The target is a DUF551 domain-containing protein from Rhodovarius lipocyclicus, and the sequence shown may be just one domain of it.

Target sequence: MPDNNGWLPIESAPRDGTFVLLWDRVVGLLHGWWDGKHWVHSWDSEIIPGQRDLTHWRPLPAPPGGGDADQG

The binder is a helical minibinder of 89 residues.

Starting design: SLTSKEIFEELLEKFLKALKRQLGFSEEEVEFFRKLLREVFEEHPEYFTTKEDVKFFFGWFMAQIMVNGGDESSYREMLKAYIERVESQ

A model of the two together, with the target as the first chain:
């Protein structure tokens, strides 16, 4: 069995604008944030179609190579 | 009115700017992604007919780059998997 690999139910996701990884049941991994009303894509801040297909979330992984990257 | 190719190209340029600004890619890396993503559109234009479809695809690909970024072959495998998943819907 694959572990949940850090995936958490979408209900527990931060809704404060923090960028997170999202799991879409059709395509898998997406990247976005909660804009106050909807989950939106990080790249263009537009509503992710299929809000109900977003089932899980997880925090962003640390940057590769151990660098000190700013969040946000 | 815009054709699906024109829609894809307009959003592609916005997406490539986002890759540069948000992820720091070089001009050479941006050109690699431009060529790669154009090939996906040319092979499977039926999945990129609306702005919403194209935006969703670019959002998905951004996430792949950030988490599973790698070499050209790994991106091609991810793009193939995307097409297979949306095709089965």
């Amino acid at each position: 069995m694959p572990d949940n690999n850090g995936w958490l139910p979408i209900e527990s996701a931060p809704r404060d604008g923090t960028f997170v990884l999202l799991w879409d049941r059709v395509v898998g991994l997406l990247h976005g944030w909660w804009d106050g009303k909807h989950w939106v894509h990080s790249w263009d801040s537009e509503i992710i179609p299929g809000q109900r297909d977003l089932t899980h979330w997880r925090p962003l992984p640390a940057p590769p190579g151990g660098g000190d990257a700013d969040q946000g | 009115s815009l054709t699906s190719k024109e829609i894809f190209e307009e959003l592609l340029e916005k997406f490539l700017k986002a890759l540069k600004r948000q992820l720091g890619f070089s001009e050479e890396e941006v050109e690699f992604f431009r060529k790669l993503l154009r090939e996906v559109f040319e092979e499977h234009p039926e999945y990129f007919t609306t702005k919403e479809d194209v935006k969703f695809f670019f959002g998905w690909f951004m996430a792949q780059i950030m988490v599973n970024g790698g070499d050209e072959s790994s991106y091609r495998e991810m793009l193939k998997a995307y097409i297979e998943r949306v095709e089965s819907q």

The target's site spans strands bearing Leu21, Trp23, Leu29, Leu30, His31 and His41, and loops bearing Val26, Val27, Trp43, Asp44, Glu46, Ile48 and Pro49. The binder lays helix 3 across it, with helix 1 beside the target's Trp43 and helix 4 beside its Val27. All structures and binding outcomes here come from computer prediction, not measurement. Each step edits the incumbent, the best design so far, and is compared with it.

## Step 1: R85Q

The binder's Arg85, in helix 4, rests against the target's Val27 and hydrogen-bonds to its backbone. What would you expect from R85Q?

Result: Expect weaker binding, so the starting design stays. The variant has no reliably predicted placement on the target. Glutamine can donate hydrogen bonds, but may be too short to reach this loop.

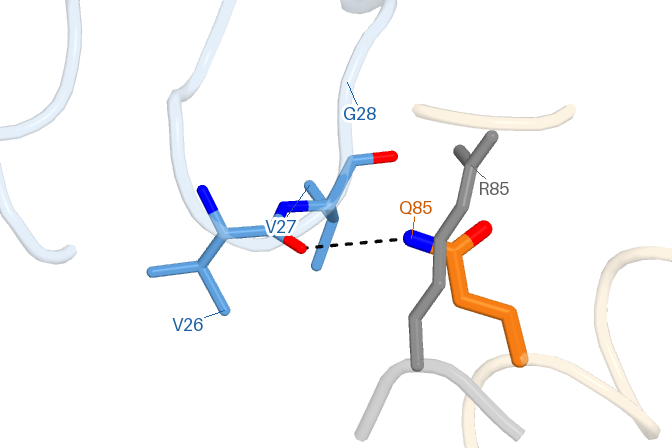
R85Q near the target's Val26, Val27 and Gly28, with the old side chain gray, the new one orange and target residues blue. Throughout, dashed lines are the polar contacts of just the one model drawn; the discussion ignores those that don't recur across predictions.

## Step 2: K14W and E52A

The binder's Lys14 (helix 1) grazes the target's Trp43, and Glu52 (helix 3) grazes its Pro49. Do K14W and E52A together disrupt association?

Result: Yes, association is predicted to suffer, and both edits are dropped. The binding geometry becomes uncertain. Two charges disappear from the rim of the interface, but such light contacts do not explain the loss.

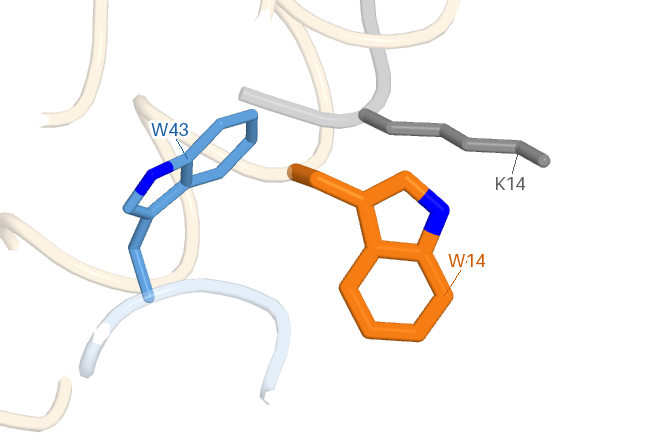
K14W beside the target's Trp43.

## Step 3: R85M

Back at the binder's Arg85, with its hydrogen bond and packing at the target's Val27, does R85M make the binder stick better?

Result: No, predicted binding is worse, and arginine stays. No dependable complex emerges. Methionine offers a flexible chain without a hydrogen-bond donor; taken with glutamine, it suggests that this position needs both reach and a polar, perhaps charged, tip.

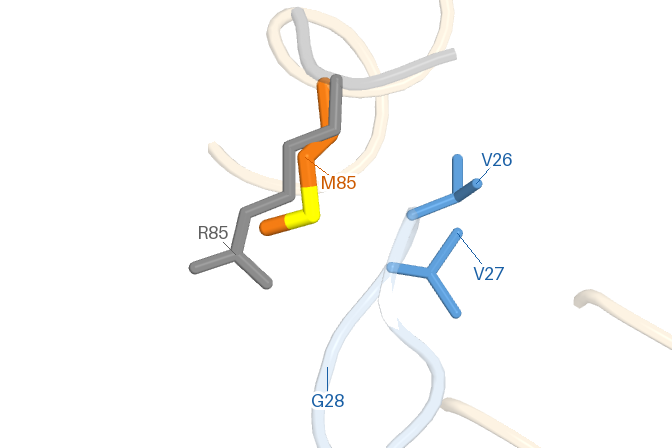
R85M near the target's Val26, Val27 and Gly28.

## Step 4: A63K and Q89Y

The binder's Ala63, in helix 3, nestles against the target's Leu29, Leu30 and His31, while the terminal Gln89 touches its Val26. What would you expect from A63K with Q89Y?

Result: Expect much weaker binding; neither edit is kept. The variant cannot be docked with confidence. A long, charged lysine plausibly crowds the strand where a methyl group fitted, though the tyrosine may contribute.

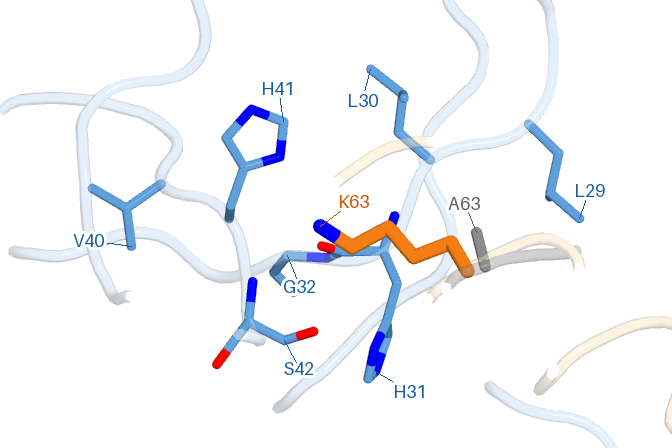
A63K, with the variant laid onto the earlier design's pose, near the target's Leu29, Leu30 and His31.

## Step 5: F58W

The binder's Phe58, in helix 3, is one of several side chains surrounding the target's Trp43. Does F58W disrupt association?

Result: Yes, modelled association weakens, and the incumbent stands. Where the variant sits is unclear. Tryptophan is still aromatic, but its larger double ring may not fit the space around Trp43.

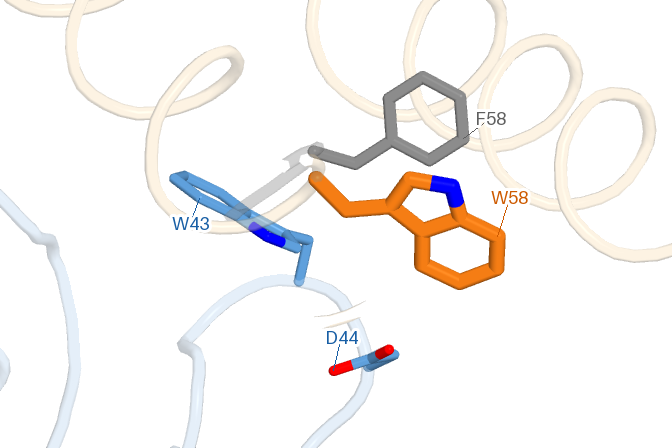
F58W beside the target's Trp43 and Asp44.

## Step 6: K14W and F58M

The binder's Lys14 brushes the target's Trp43, and Phe58 presses against it. Does K14W with F58M make the binder stick better?

Result: No, computed binding is worse, so the pair is discarded. The arrangement of the two proteins is unresolved. Methionine may support the indole ring less well, but K14W also appears in step 2 and could be responsible.

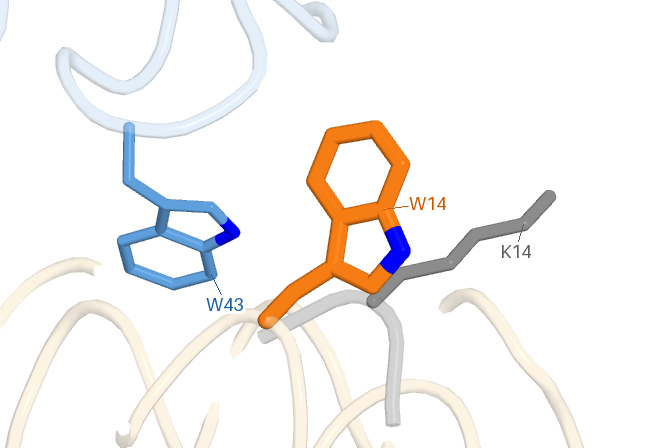
K14W and the target's Trp43.

## Step 7: K14T and F56W

Lys14 has only its glancing contact with the target's Trp43, whereas the binder's Phe56, in helix 3, covers the target's Val27, Leu30, Ile48 and Pro49. What would you expect from K14T with F56W?

Result: Expect weaker binding, leaving the incumbent in place. No trustworthy binding geometry is found. Tryptophan may overfill this hydrophobic patch, although losing Lys14 is again an alternative explanation.

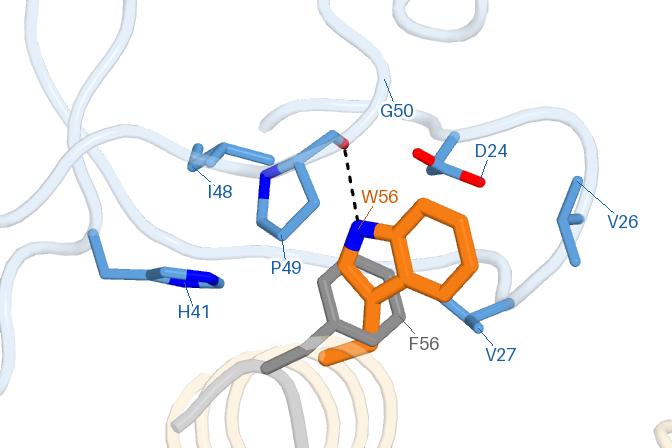
F56W near the target's Val27, His41, Ile48 and Pro49.

## Step 8: L11E and M62A

The binder's Leu11 (helix 1) just reaches the target's Trp43, and Met62 (helix 3) lies against it. Do L11E and M62A disrupt association?

Result: Yes, predicted association declines, and neither edit survives. The complex is poorly defined. Both edits plausibly erode the nonpolar surroundings of Trp43, one by adding charge and the other by leaving a gap.

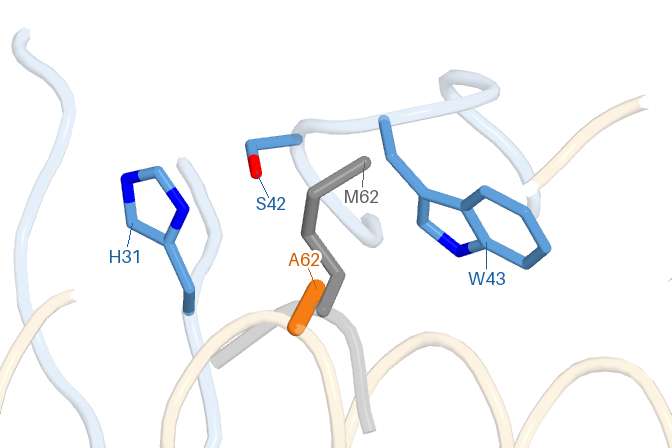
M62A near the target's His31, Ser42 and Trp43.

## Step 9: F56T and F58I

The binder's Phe56 spans the target's Val27, Leu30, Ile48 and Pro49, while Phe58 meets its Trp43. Does F56T with F58I make the binder stick better?

Result: No, predicted binding stays roughly where it was, and the incumbent is retained. Thr56 touches only Val27, while Ile58 still meets Trp43. The binder's Lys14 now packs against Trp43, and its Lys55 gains a salt bridge to the target's Asp44. Lost are Ala18's contact with Trp43, the hydrogen bond from Lys55's backbone to Trp43, and Trp60's bond to the Val27 backbone. Gains may offset losses, and in this combination neither phenylalanine seems essential.

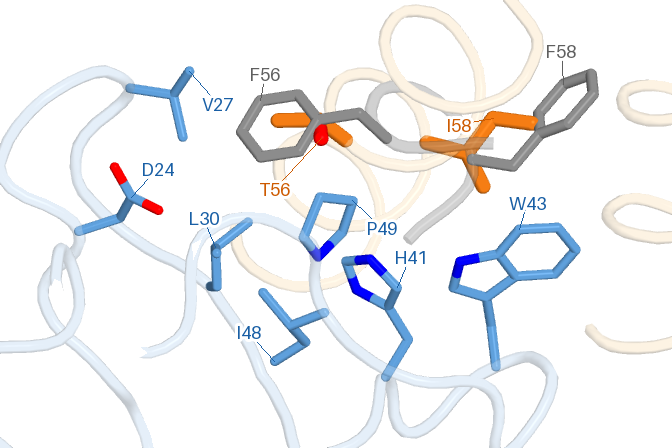
F56T and F58I with the target's Val27, Leu30, Trp43, Ile48 and Pro49.

## Step 10: F58M and A63V

The binder's Phe58 flanks the target's Trp43, and Ala63 faces its Leu29, Leu30 and His31. What would you expect from F58M with A63V?

Result: Expect weaker binding, so both are set aside. The binder's position becomes doubtful. Even valine may be too bulky against the strand, and its branching suits helices poorly, but the methionine's share is unknown.

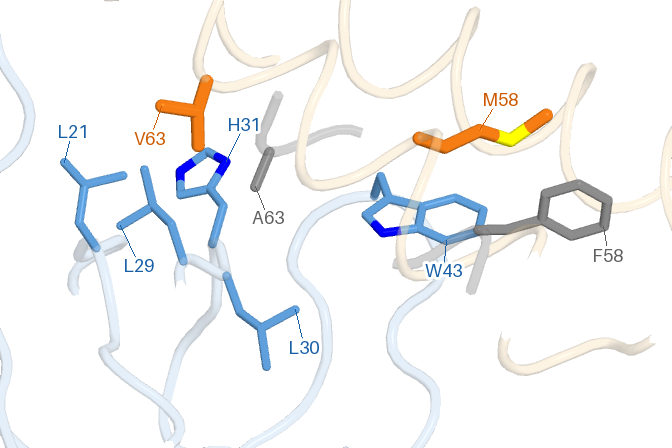
A63V and F58M near the target's Leu29, Leu30, His31 and Trp43.

## Step 11: S74A

The binder's Ser74, in helix 4, makes no lasting contact with the target. Does S74A disrupt association?

Result: No, modelled association is about the same, and the edit is not adopted. Alanine makes no steady contact either, so this small change probably goes unnoticed at the interface.

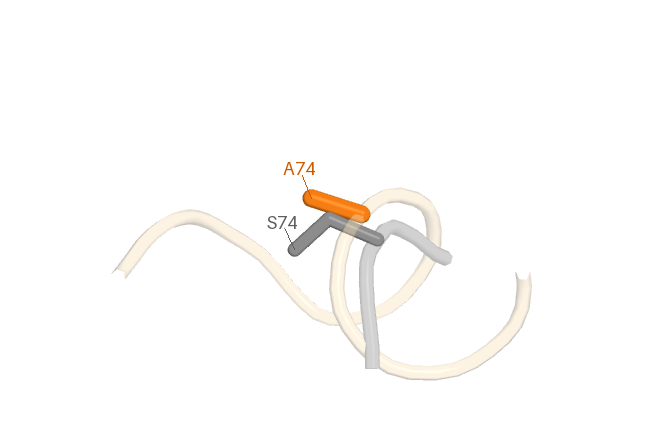
S74A, with no target residue close enough to be drawn.

## Step 12: G59R

The binder's Gly59, in helix 3, lightly touches the target's Leu30, His31, His41 and Trp43. Does G59R make the binder stick better?

Result: No, binding is predicted to worsen, and glycine remains. The variant finds no convincing seat on the target. Having no side chain probably lets the helix approach closely here, leaving little room for arginine.

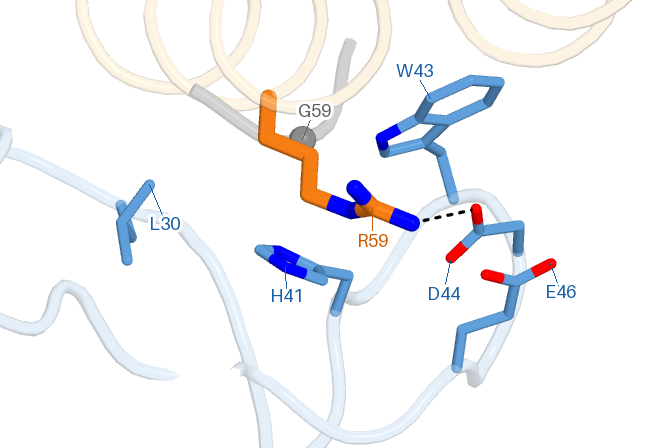
G59R near the target's Leu30, His41, Trp43, Asp44 and Glu46.

## Step 13: A18D and Q64K

The binder's Ala18 (helix 1) touches the target's Trp43. Gln64 (helix 3) packs against the target's Leu29 and hydrogen-bonds to its backbone. What would you expect from A18D with Q64K?

Result: Expect weaker binding; the incumbent holds. The predicted complex is unreliable. Each edit puts a charge beside a hydrophobic side chain, and either could be costly to shield from water.

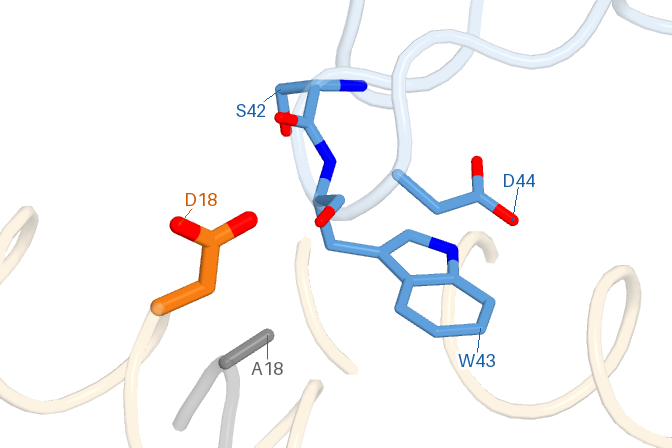
A18D beside the target's Ser42, Trp43 and Asp44.

## Step 14: F15H and A18G

The binder's Phe15 and Ala18, a turn apart in helix 1, both contact the target's Trp43. Do F15H and A18G disrupt association?

Result: Yes, computed association weakens, and the edits are rejected. No clear binding mode remains. Histidine is more polar than phenylalanine, while glycine removes a methyl group and may loosen the helix, so either could compromise the Trp43 pocket.

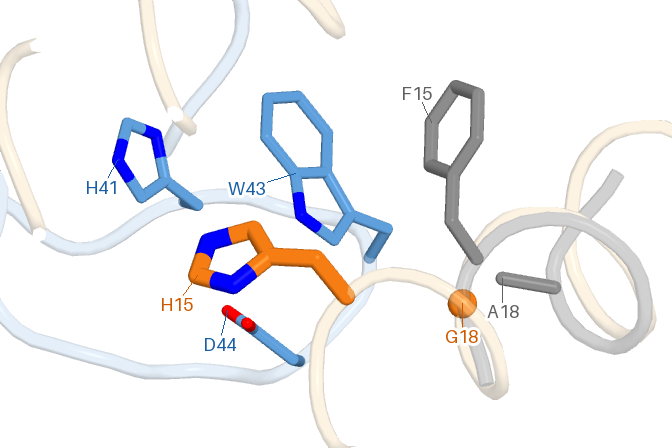
F15H and A18G near the target's His41, Trp43 and Asp44.

## Step 15: M62R

The binder's Met62 provides a nonpolar surface for the target's Trp43. Does M62R make the binder stick better?

Result: No, predicted binding is far worse, and the edit is dropped. The variant cannot be placed reliably. Arginine can stack on tryptophan, but here the cost of burying its charge probably dominates.

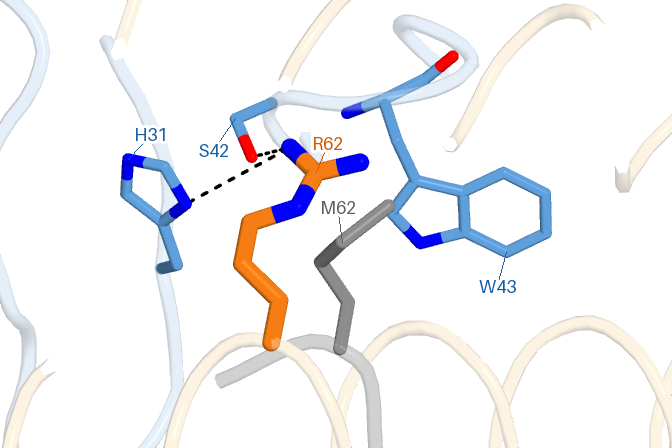
M62R near the target's His31, Ser42 and Trp43.

## Step 16: M62F

The same flexible Met62 of the binder lies against the target's Trp43. What would you expect from M62F?

Result: Expect stronger binding, and this variant becomes the incumbent. Phe62 keeps the Trp43 contact, although the binder's Lys55 loses its backbone hydrogen bond to that residue. A rigid aromatic ring probably fits the indole better. This agrees with the alanine and arginine variants, which point to a need for nonpolar bulk.

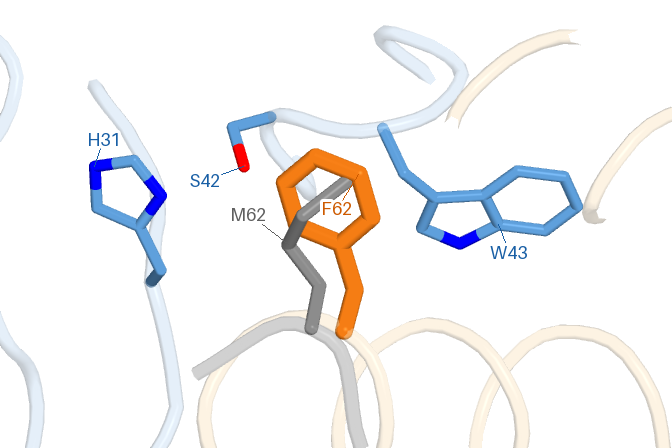
M62F near the target's His31, Ser42 and Trp43.

## Step 17: W60N and M66I

In helix 3, the binder's Trp60 packs against the target's Val27 and Leu30 and hydrogen-bonds to the Val27 backbone. Met66 touches the target's His31. Do W60N and M66I disrupt association?

Result: No, predicted association improves greatly, and both edits join M62F in the new incumbent. Asn60 gives up the packing but hydrogen-bonds to the backbones of both Val27 and Leu29, while Ile66 keeps the His31 contact. The binder's Gln64 loses its bond to Leu29, Lys55 gains a salt bridge to the target's Asp44, and Arg85 gains contacts with the target's Trp23 and Gly28. A compact amide may match the exposed backbone and let helix 4 settle closer, but neither edit is tried alone, so the credit belongs to the pair.

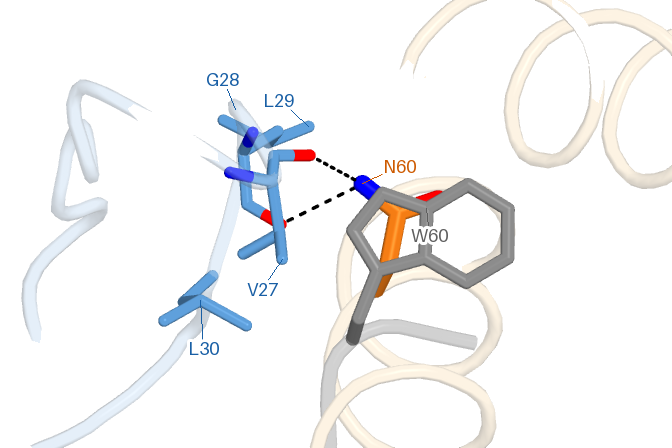
W60N with the target's Val27, Gly28, Leu29 and Leu30.

## Step 18: F15Y and L23G

In helix 1, the binder's Phe15 packs against the target's Trp43, while Leu23 has no consistent target contact. Does F15Y with L23G make the binder stick better?

Result: No, modelled binding is far worse, and the incumbent is kept. The binding geometry is no longer dependable. Tyrosine may force a hydroxyl into nonpolar surroundings, or glycine may destabilize the helix; the pair cannot distinguish these.

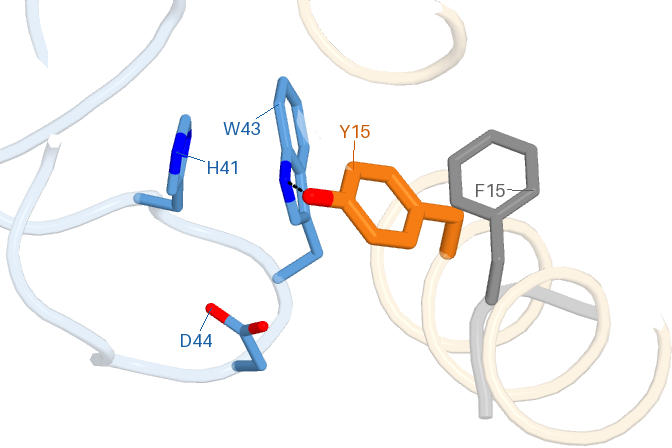
F15Y near the target's His41, Trp43 and Asp44.

## What this target wants

The best design comes from step 17 and carries W60N, M62F and M66I. Its interface is predicted with confidence, and it is expected to bind far better than the start.

Final design: SLTSKEIFEELLEKFLKALKRQLGFSEEEVEFFRKLLREVFEEHPEYFTTKEDVKFFFGNFFAQIIVNGGDESSYREMLKAYIERVESQ

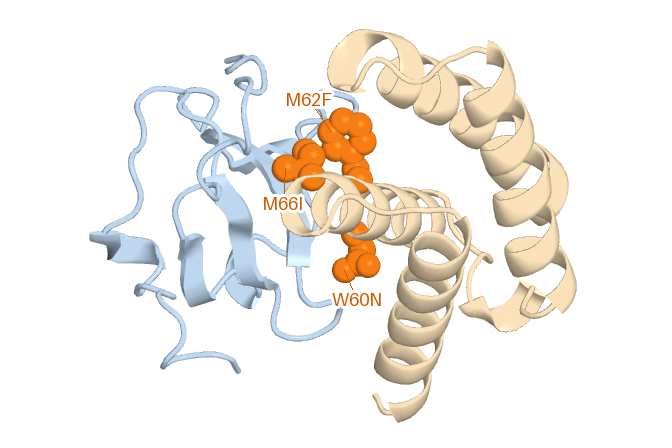
The whole final complex, with the target pale blue, the binder pale orange and side chains that differ from the start as orange spheres.

The predictions favor a nonpolar pocket for the target's Trp43, built from the binder's Phe15, Ala18, Phe58 and Phe62. The clearest preference is phenylalanine at 62. Position 58 accepts isoleucine alongside F56T, but tryptophan fares worse. At the rim, the binder's Gln22 hydrogen-bonds to the backbones of the target's Ser42 and Trp43, and Lys55 forms salt bridges with its Asp44 and Glu46.

Along the target's Leu29 to His31 strand, the predictions favor glycine at binder position 59 and, less certainly, alanine at 63. The binder's Val67 covers the target's Leu21 and Leu29, while Phe56 covers the patch around its Val27, Leu30 and Ile48, though that ring appears replaceable. Asparagine at 60, bonding to target backbone, is favored together with isoleucine at 66, against His31. Position 85 prefers arginine, whose long polar side chain finally bonds to the backbones of the target's Arg25 and Val26.

The predictions argue against charge at binder position 62, bulk at 58 or 59, and glutamine or methionine at 85. On the weaker evidence of paired edits, they also discourage enlarging Ala63 and adding polar groups to the Trp43 pocket.